The target is a response regulator from a bacterium of the candidate phyla.

Target sequence: MSTILVVEDEQNLNEAYQMILKHHGHKVLAAYDGNEALDITNDVEPDLILLDLRMPQMGGVEFLKQYDLKKNHPNVKVVIFSNLDTQHEIDEAYRLGADKYMLKAWASPKELIQLVDTLLRQKK

Starting nanobody, numbered sequentially along the chain: EVQLVESGGGLVQPGRSLTLSCAASGFTISGYFTGWYRQAPGKQRELVAAIYGDTIDYADSVKGRFTISRDNAKNSIYLQMNSLRPEDTALYYCAAFDFRIFQFYWGQGTQVTVSS

All structures and binding outcomes described here are computed predictions, and none comes from an experiment.

The first design carries F104Y, and its predicted binding trails that of the starting nanobody, which remains the working design. The binder's Phe104, in CDR3, rests against Asn12 and Leu13 of a target helix, whereas the tyrosine variant has no reliably modelled position on the target. The added hydroxyl may be hard to accommodate there.

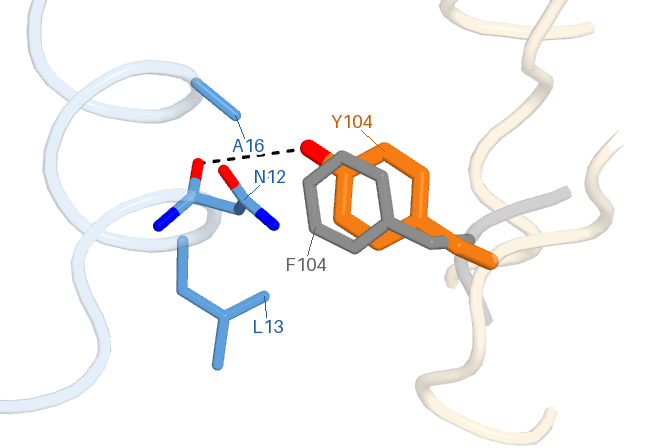
F104Y is shown with the old side chain in gray, the new one in orange, and target residues Asn12, Leu13 and Ala16 in blue. Throughout, dashed lines are the polar contacts of just the one model drawn; the text counts only contacts that most of the models share.

Following G53H, computed affinity increases relative to the working design. Gly53 in CDR2 only grazes the target's His23, while histidine lies against it, so the gain plausibly comes from supplying a side chain where there was none. The binder's Phe102 also gains contact with target Ala105. The substitution is carried forward.

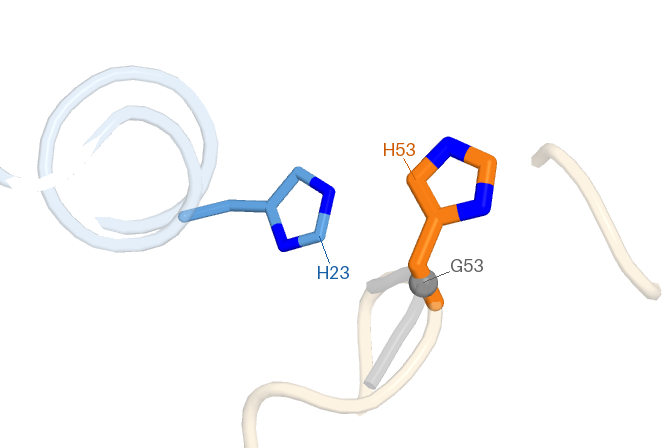
G53H is shown beside target His23.

When F104V is introduced into the working design, predicted binding is greatly weakened. The complex can no longer be modelled with confidence, and valine is probably too short to replace the ring against target Asn12 and Leu13. Together with the tyrosine result, this suggests a site closely fitted to phenylalanine.

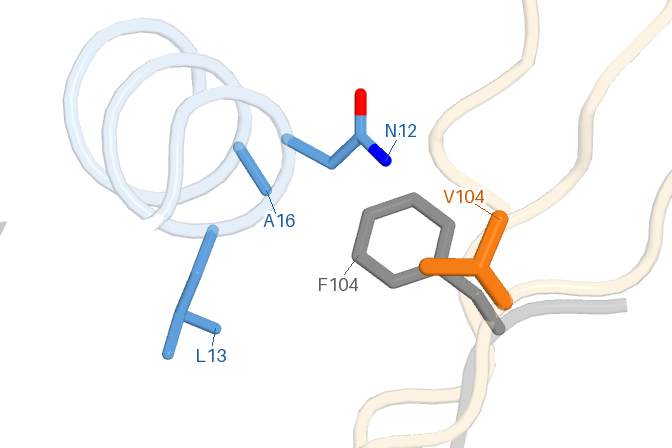
F104V is shown with target Asn12, Leu13 and Ala16.

The combination of F33L, T55P, F97E and F102L sharply weakens modelled binding. In the working design, Phe33 covers target Glu15, Ala16 and Met19, and Thr55 meets target Met19 and hydrogen-bonds to His23. The binder's Phe97 and Phe102 share target Leu13, with Phe102 also reaching Lys104 and Ala105. The variant has no dependable binding mode. Removing aromatic rings and placing a charge beside a leucine could both be costly, but no single substitution can be blamed.

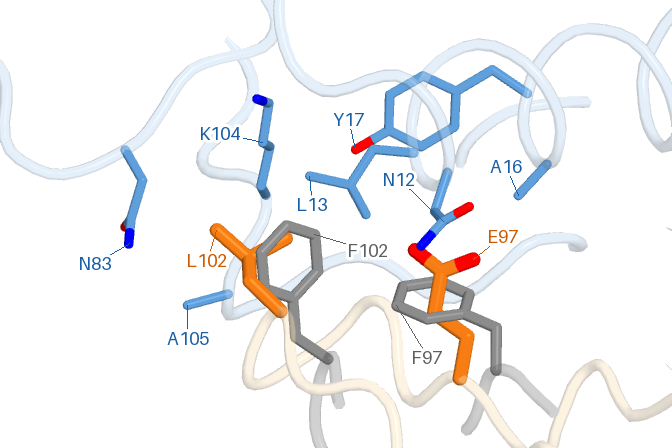
F102L and F97E are shown with target Asn12, Leu13, Ala16, Tyr17, Asn83, Lys104 and Ala105.

With F99Y in place, predicted binding rises. Phe99 in CDR3 contacts target Tyr17, Ile20 and Pro109, whereas tyrosine lies against Ser108 and Pro109, and the binder's Phe97 now reaches Tyr17. A ring bearing a hydroxyl may suit this partly polar patch. This variant becomes the working design.

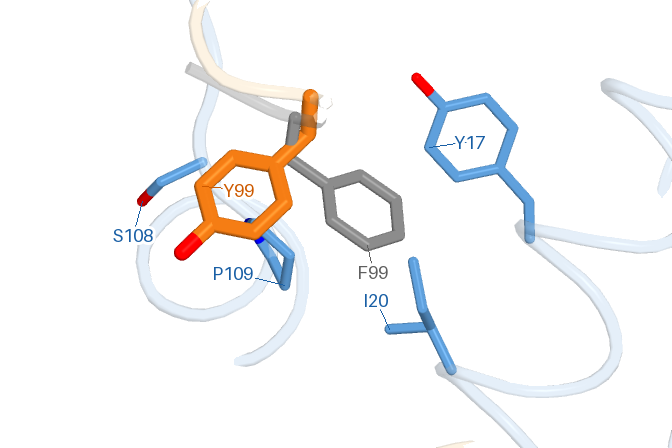
F99Y is shown among target Tyr17, Ile20, Ser108 and Pro109.

Computed binding by the F102W variant falls far behind that of the working design. Phe102 in CDR3 sits between target Leu13 and the loop residues Lys104 and Ala105. With tryptophan the binder's placement becomes uncertain, perhaps because the larger ring does not fit that space.

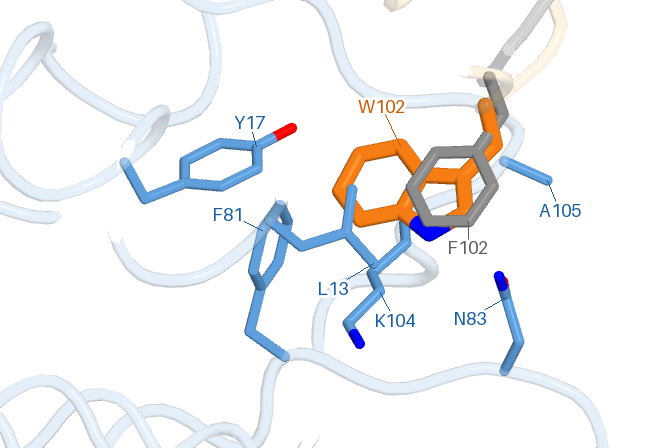
F102W is shown with target Leu13, Tyr17, Phe81, Asn83, Lys104 and Ala105.

After F102Q, expected affinity decreases steeply from that of the working design. Glutamine keeps contact with target Lys104 and hydrogen-bonds to its backbone and to Tyr17, but gives up Leu13 and Ala105. The binder's Phe104 also leaves Leu13, and framework Tyr37 loses its hydrogen bond to target Glu15. In this setting, the new polar bonds apparently do not repay those losses.

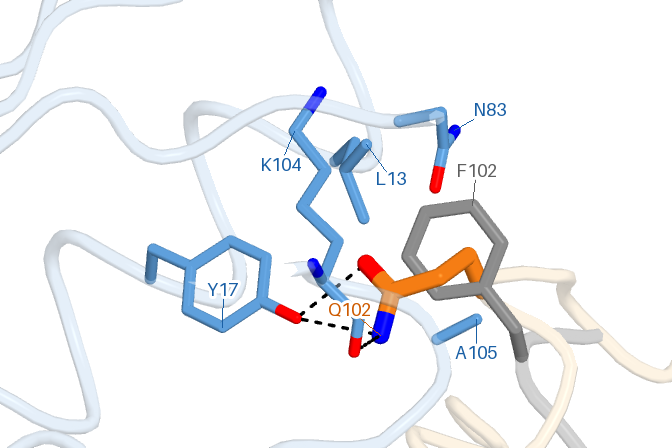
F102Q is shown with target Leu13, Tyr17, Asn83, Lys104 and Ala105.

When Y52Q enters the working design, modelled binding is much weaker. Tyr52 in CDR2 spans target Met19, Ile20 and His23, and the glutamine variant yields no trustworthy complex. A flexible amide is probably a poor substitute for a broad ring on this largely nonpolar surface.

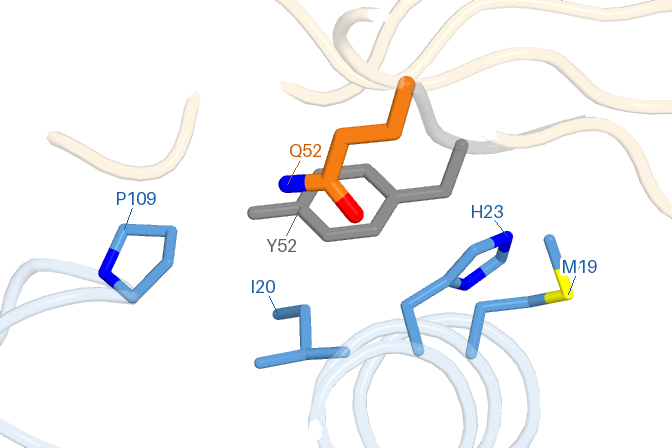
Y52Q is shown with target Met19, Ile20, His23 and Pro109.

Y52N also severely weakens predicted binding, leaving the binder without a well-defined position. Asparagine is shorter still than glutamine, and both results suggest that the tyrosine's coverage of target Met19, Ile20 and His23 is important.

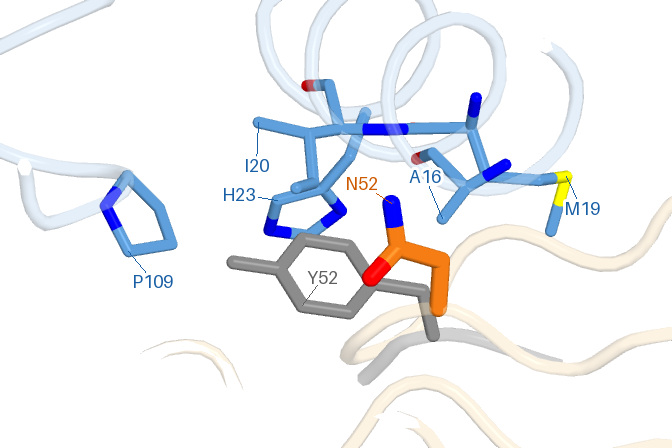
Y52N is overlaid on the earlier design's pose, with target Ala16, Met19, Ile20, His23 and Pro109.

With H53L in place, computed binding falls a long way. Leucine lies against target His23, as histidine does, so the local contacts do not explain the drop. The hydrogen bond from binder Tyr37 to target Glu15 disappears, which may contribute.

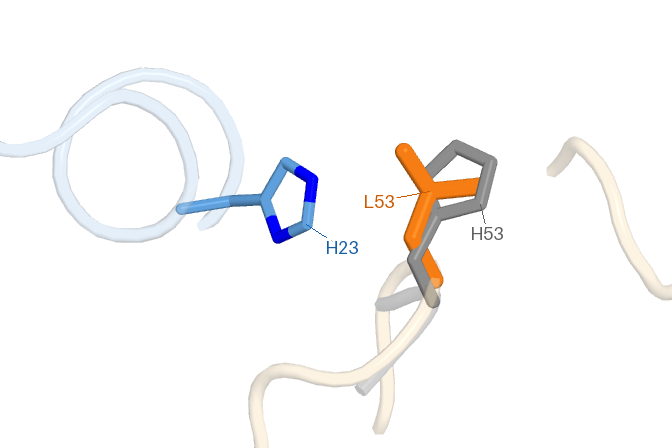
H53L is shown next to target His23.

For the design combining T34L, H53L, R100D and F102Q, predicted binding surpasses that of the working design. Binder position 34 makes no stable target contact before or after, and Leu53 stays against target His23. Asp100 brushes target Ala105, Ser108 and Pro109, whereas arginine has no lasting contact. Gln102 again trades target Leu13 and Ala105 for hydrogen bonds to Tyr17 and the Lys104 backbone.

Elsewhere in the binder, Tyr99 leaves target Ser108 to contact Ala16 and hydrogen-bond to its backbone, Thr55 gains target Lys22, and Phe97 loses target Tyr17. The bond from Tyr37 to target Glu15 survives. Since H53L and F102Q are each strongly unfavorable alone, their effects evidently depend on the accompanying changes, although none can be singled out for credit. All four substitutions join the working design.

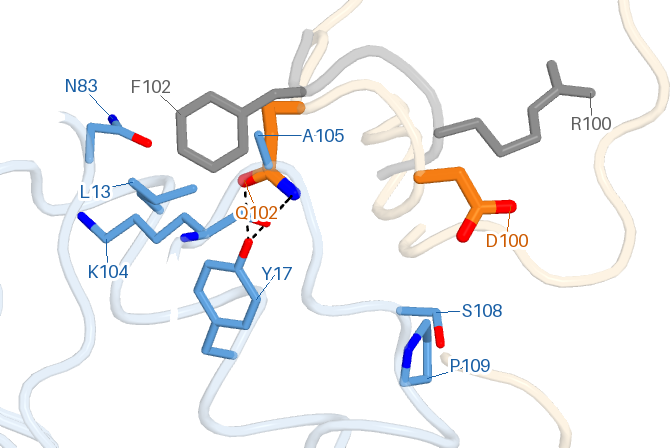
F102Q and R100D are shown with target Leu13, Tyr17, Asn83, Lys104, Ala105, Ser108 and Pro109.

Following F33N, modelled affinity decreases greatly against this new working design. Phe33 in CDR1 covers target Ala16 and Met19, but asparagine reaches only Ala16, and the binder's Thr55 loses target Lys22. Loss of hydrophobic contact with the methionine is a likely cause.

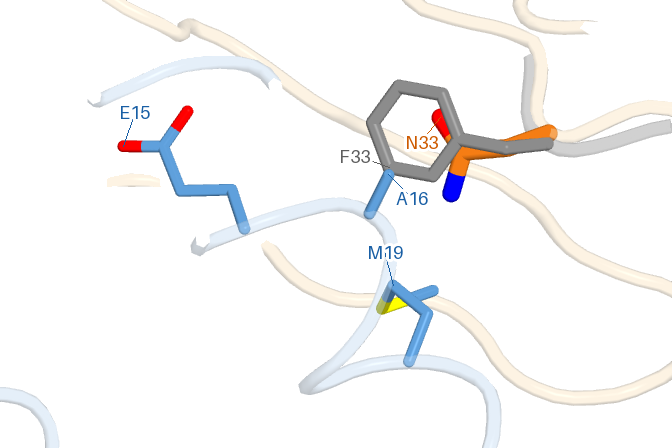
F33N is shown with target Glu15, Ala16 and Met19.

When Y99V is introduced, predicted binding is strongly reduced. Valine retains target Tyr17, Ile20 and Pro109 but loses both the contact with Ala16 and the hydrogen bond to its backbone. The binder's Tyr37 also loses its bond to target Glu15, and Thr55 its contact with target Lys22. The position appears to need reach as well as hydrophobicity.

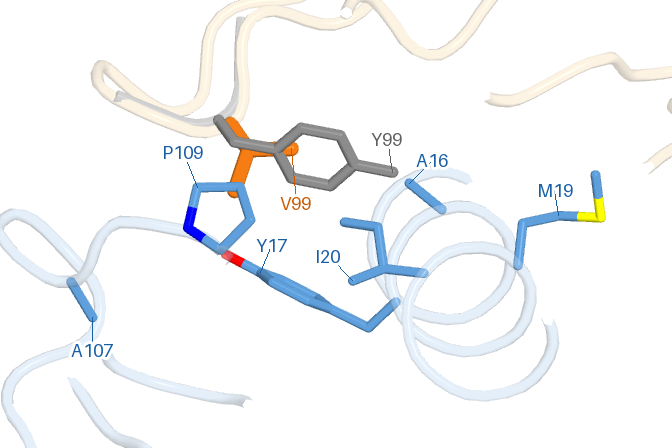
Y99V is shown with target Ala16, Tyr17, Met19, Ile20, Ala107 and Pro109.

D54S has essentially no effect on computed binding. Asp54 in CDR2 hydrogen-bonds to target His23, which serine only skims, so that bond seems to contribute little. The working design keeps aspartate.

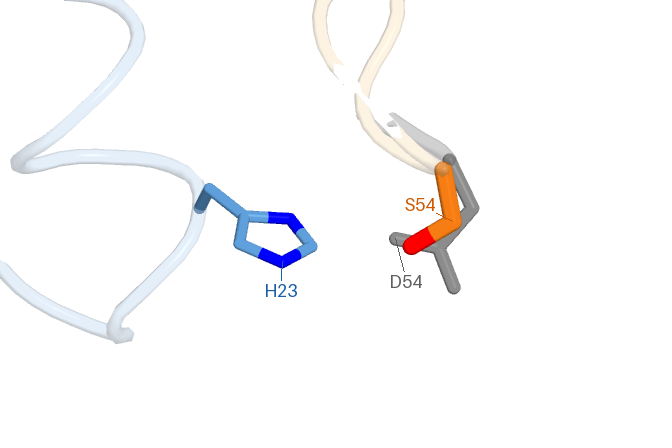
D54S is shown beside target His23.

With T28S, D57K, Q102L and Q103R in place, expected binding falls sharply. Binder Thr28 and Gln103 have no persistent target contacts to lose, but Asp57 touches target Met19 and forms a salt bridge with Lys22, while Gln102 bonds to target Tyr17 and the Lys104 backbone. No reliable complex emerges for the variant. Lysine could repel Lys22, and a leucine side chain cannot form hydrogen bonds, though these effects are not separated here.

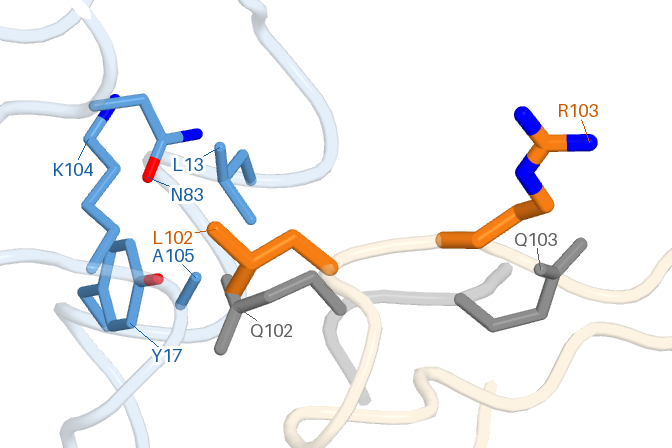
Q102L and Q103R are shown with target Leu13, Tyr17, Asn83, Lys104 and Ala105.

Predicted binding by the variant carrying I56T, D57K, Y99F and Q102D trails that of the working design by a wide margin. Binder Ile56 has only marginal contact with target Met19, whereas the other replaced residues supply the salt bridge to target Lys22 and hydrogen bonds to Ala16, Tyr17 and Lys104. Disrupting these together may explain the result, but the variant's placement is too uncertain to tell.

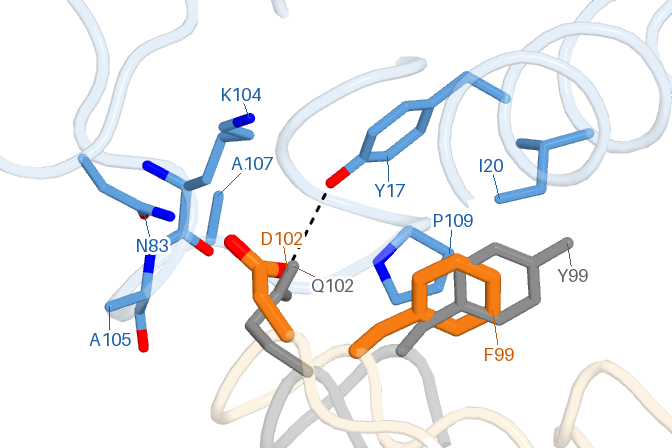
Y99F and Q102D are shown with target Tyr17, Ile20, Asn83, Lys104, Ala105, Ala107 and Pro109.

Following G31D, Y32L, D57M and Y99F, computed affinity decreases relative to the working design. Binder positions 31 and 32 have no consistent target contact in either form. Met57 touches target Met19 and Lys22 without the salt bridge, and Phe99 keeps the tyrosine's packing without its bond to target Ala16. The missing polar interactions may account for the decline, even though binder Phe33 gains target Glu15, but neither is tested in isolation.

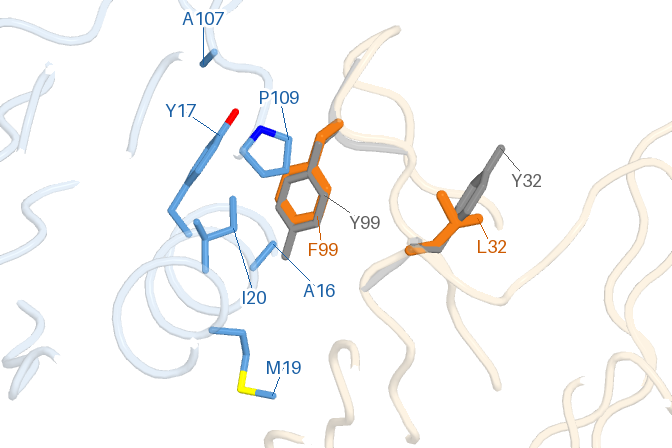
Y99F and Y32L are shown with target Ala16, Tyr17, Met19, Ile20, Ala107 and Pro109.

The best design overall differs from the starting nanobody by T34L, G53L, F99Y, R100D and F102Q. It is predicted to bind far better than the start, and its interface is modelled with confidence.

Its sequence is: EVQLVESGGGLVQPGRSLTLSCAASGFTISGYFLGWYRQAPGKQRELVAAIYLDTIDYADSVKGRFTISRDNAKNSIYLQMNSLRPEDTALYYCAAFDYDIQQFYWGQGTQVTVSS

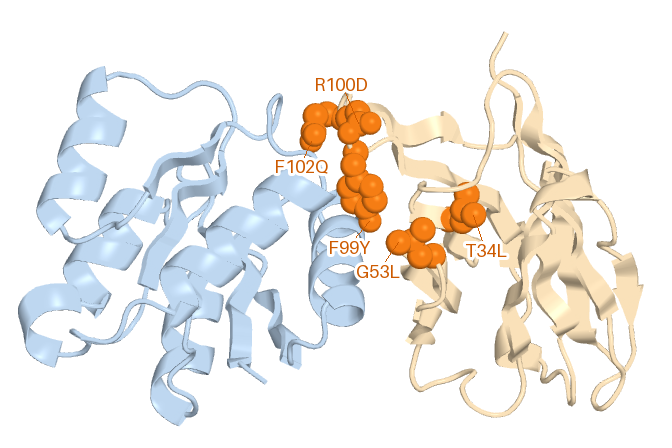
The whole final complex is shown with the target in pale blue, the binder in pale orange, and side chains that differ from the start as orange spheres.

Against this target, the predictions favor aromatic coverage of the helical surface from Asn12 to His23. Binder Phe33 and Tyr52 flank target Met19, while binder Phe97 and Phe104 meet target Leu13, with support from framework Tyr37, Leu47 and Trp106 around target Asn12 and Glu15. Tyrosine is the preferred residue of those tried at binder position 99, where it can combine packing with a hydrogen bond to the backbone of target Ala16.

Around this core, the predictions favor keeping binder Asp57 opposite target Lys22 and binder Tyr37 bonded to target Glu15, although the evidence for both is indirect. Binder position 53 benefits from a side chain against target His23, and position 102 takes either a packing phenylalanine or a hydrogen-bonding glutamine. Leu53 and Gln102, however, are favored only as part of the set that includes Leu34 and Asp100. Position 54 tolerates serine. The changes to avoid in the binder are amide side chains in place of the rings at 33 and 52, valine at 99 or 104, tyrosine at 104, tryptophan at 102 and, more tentatively, a positive charge at 57.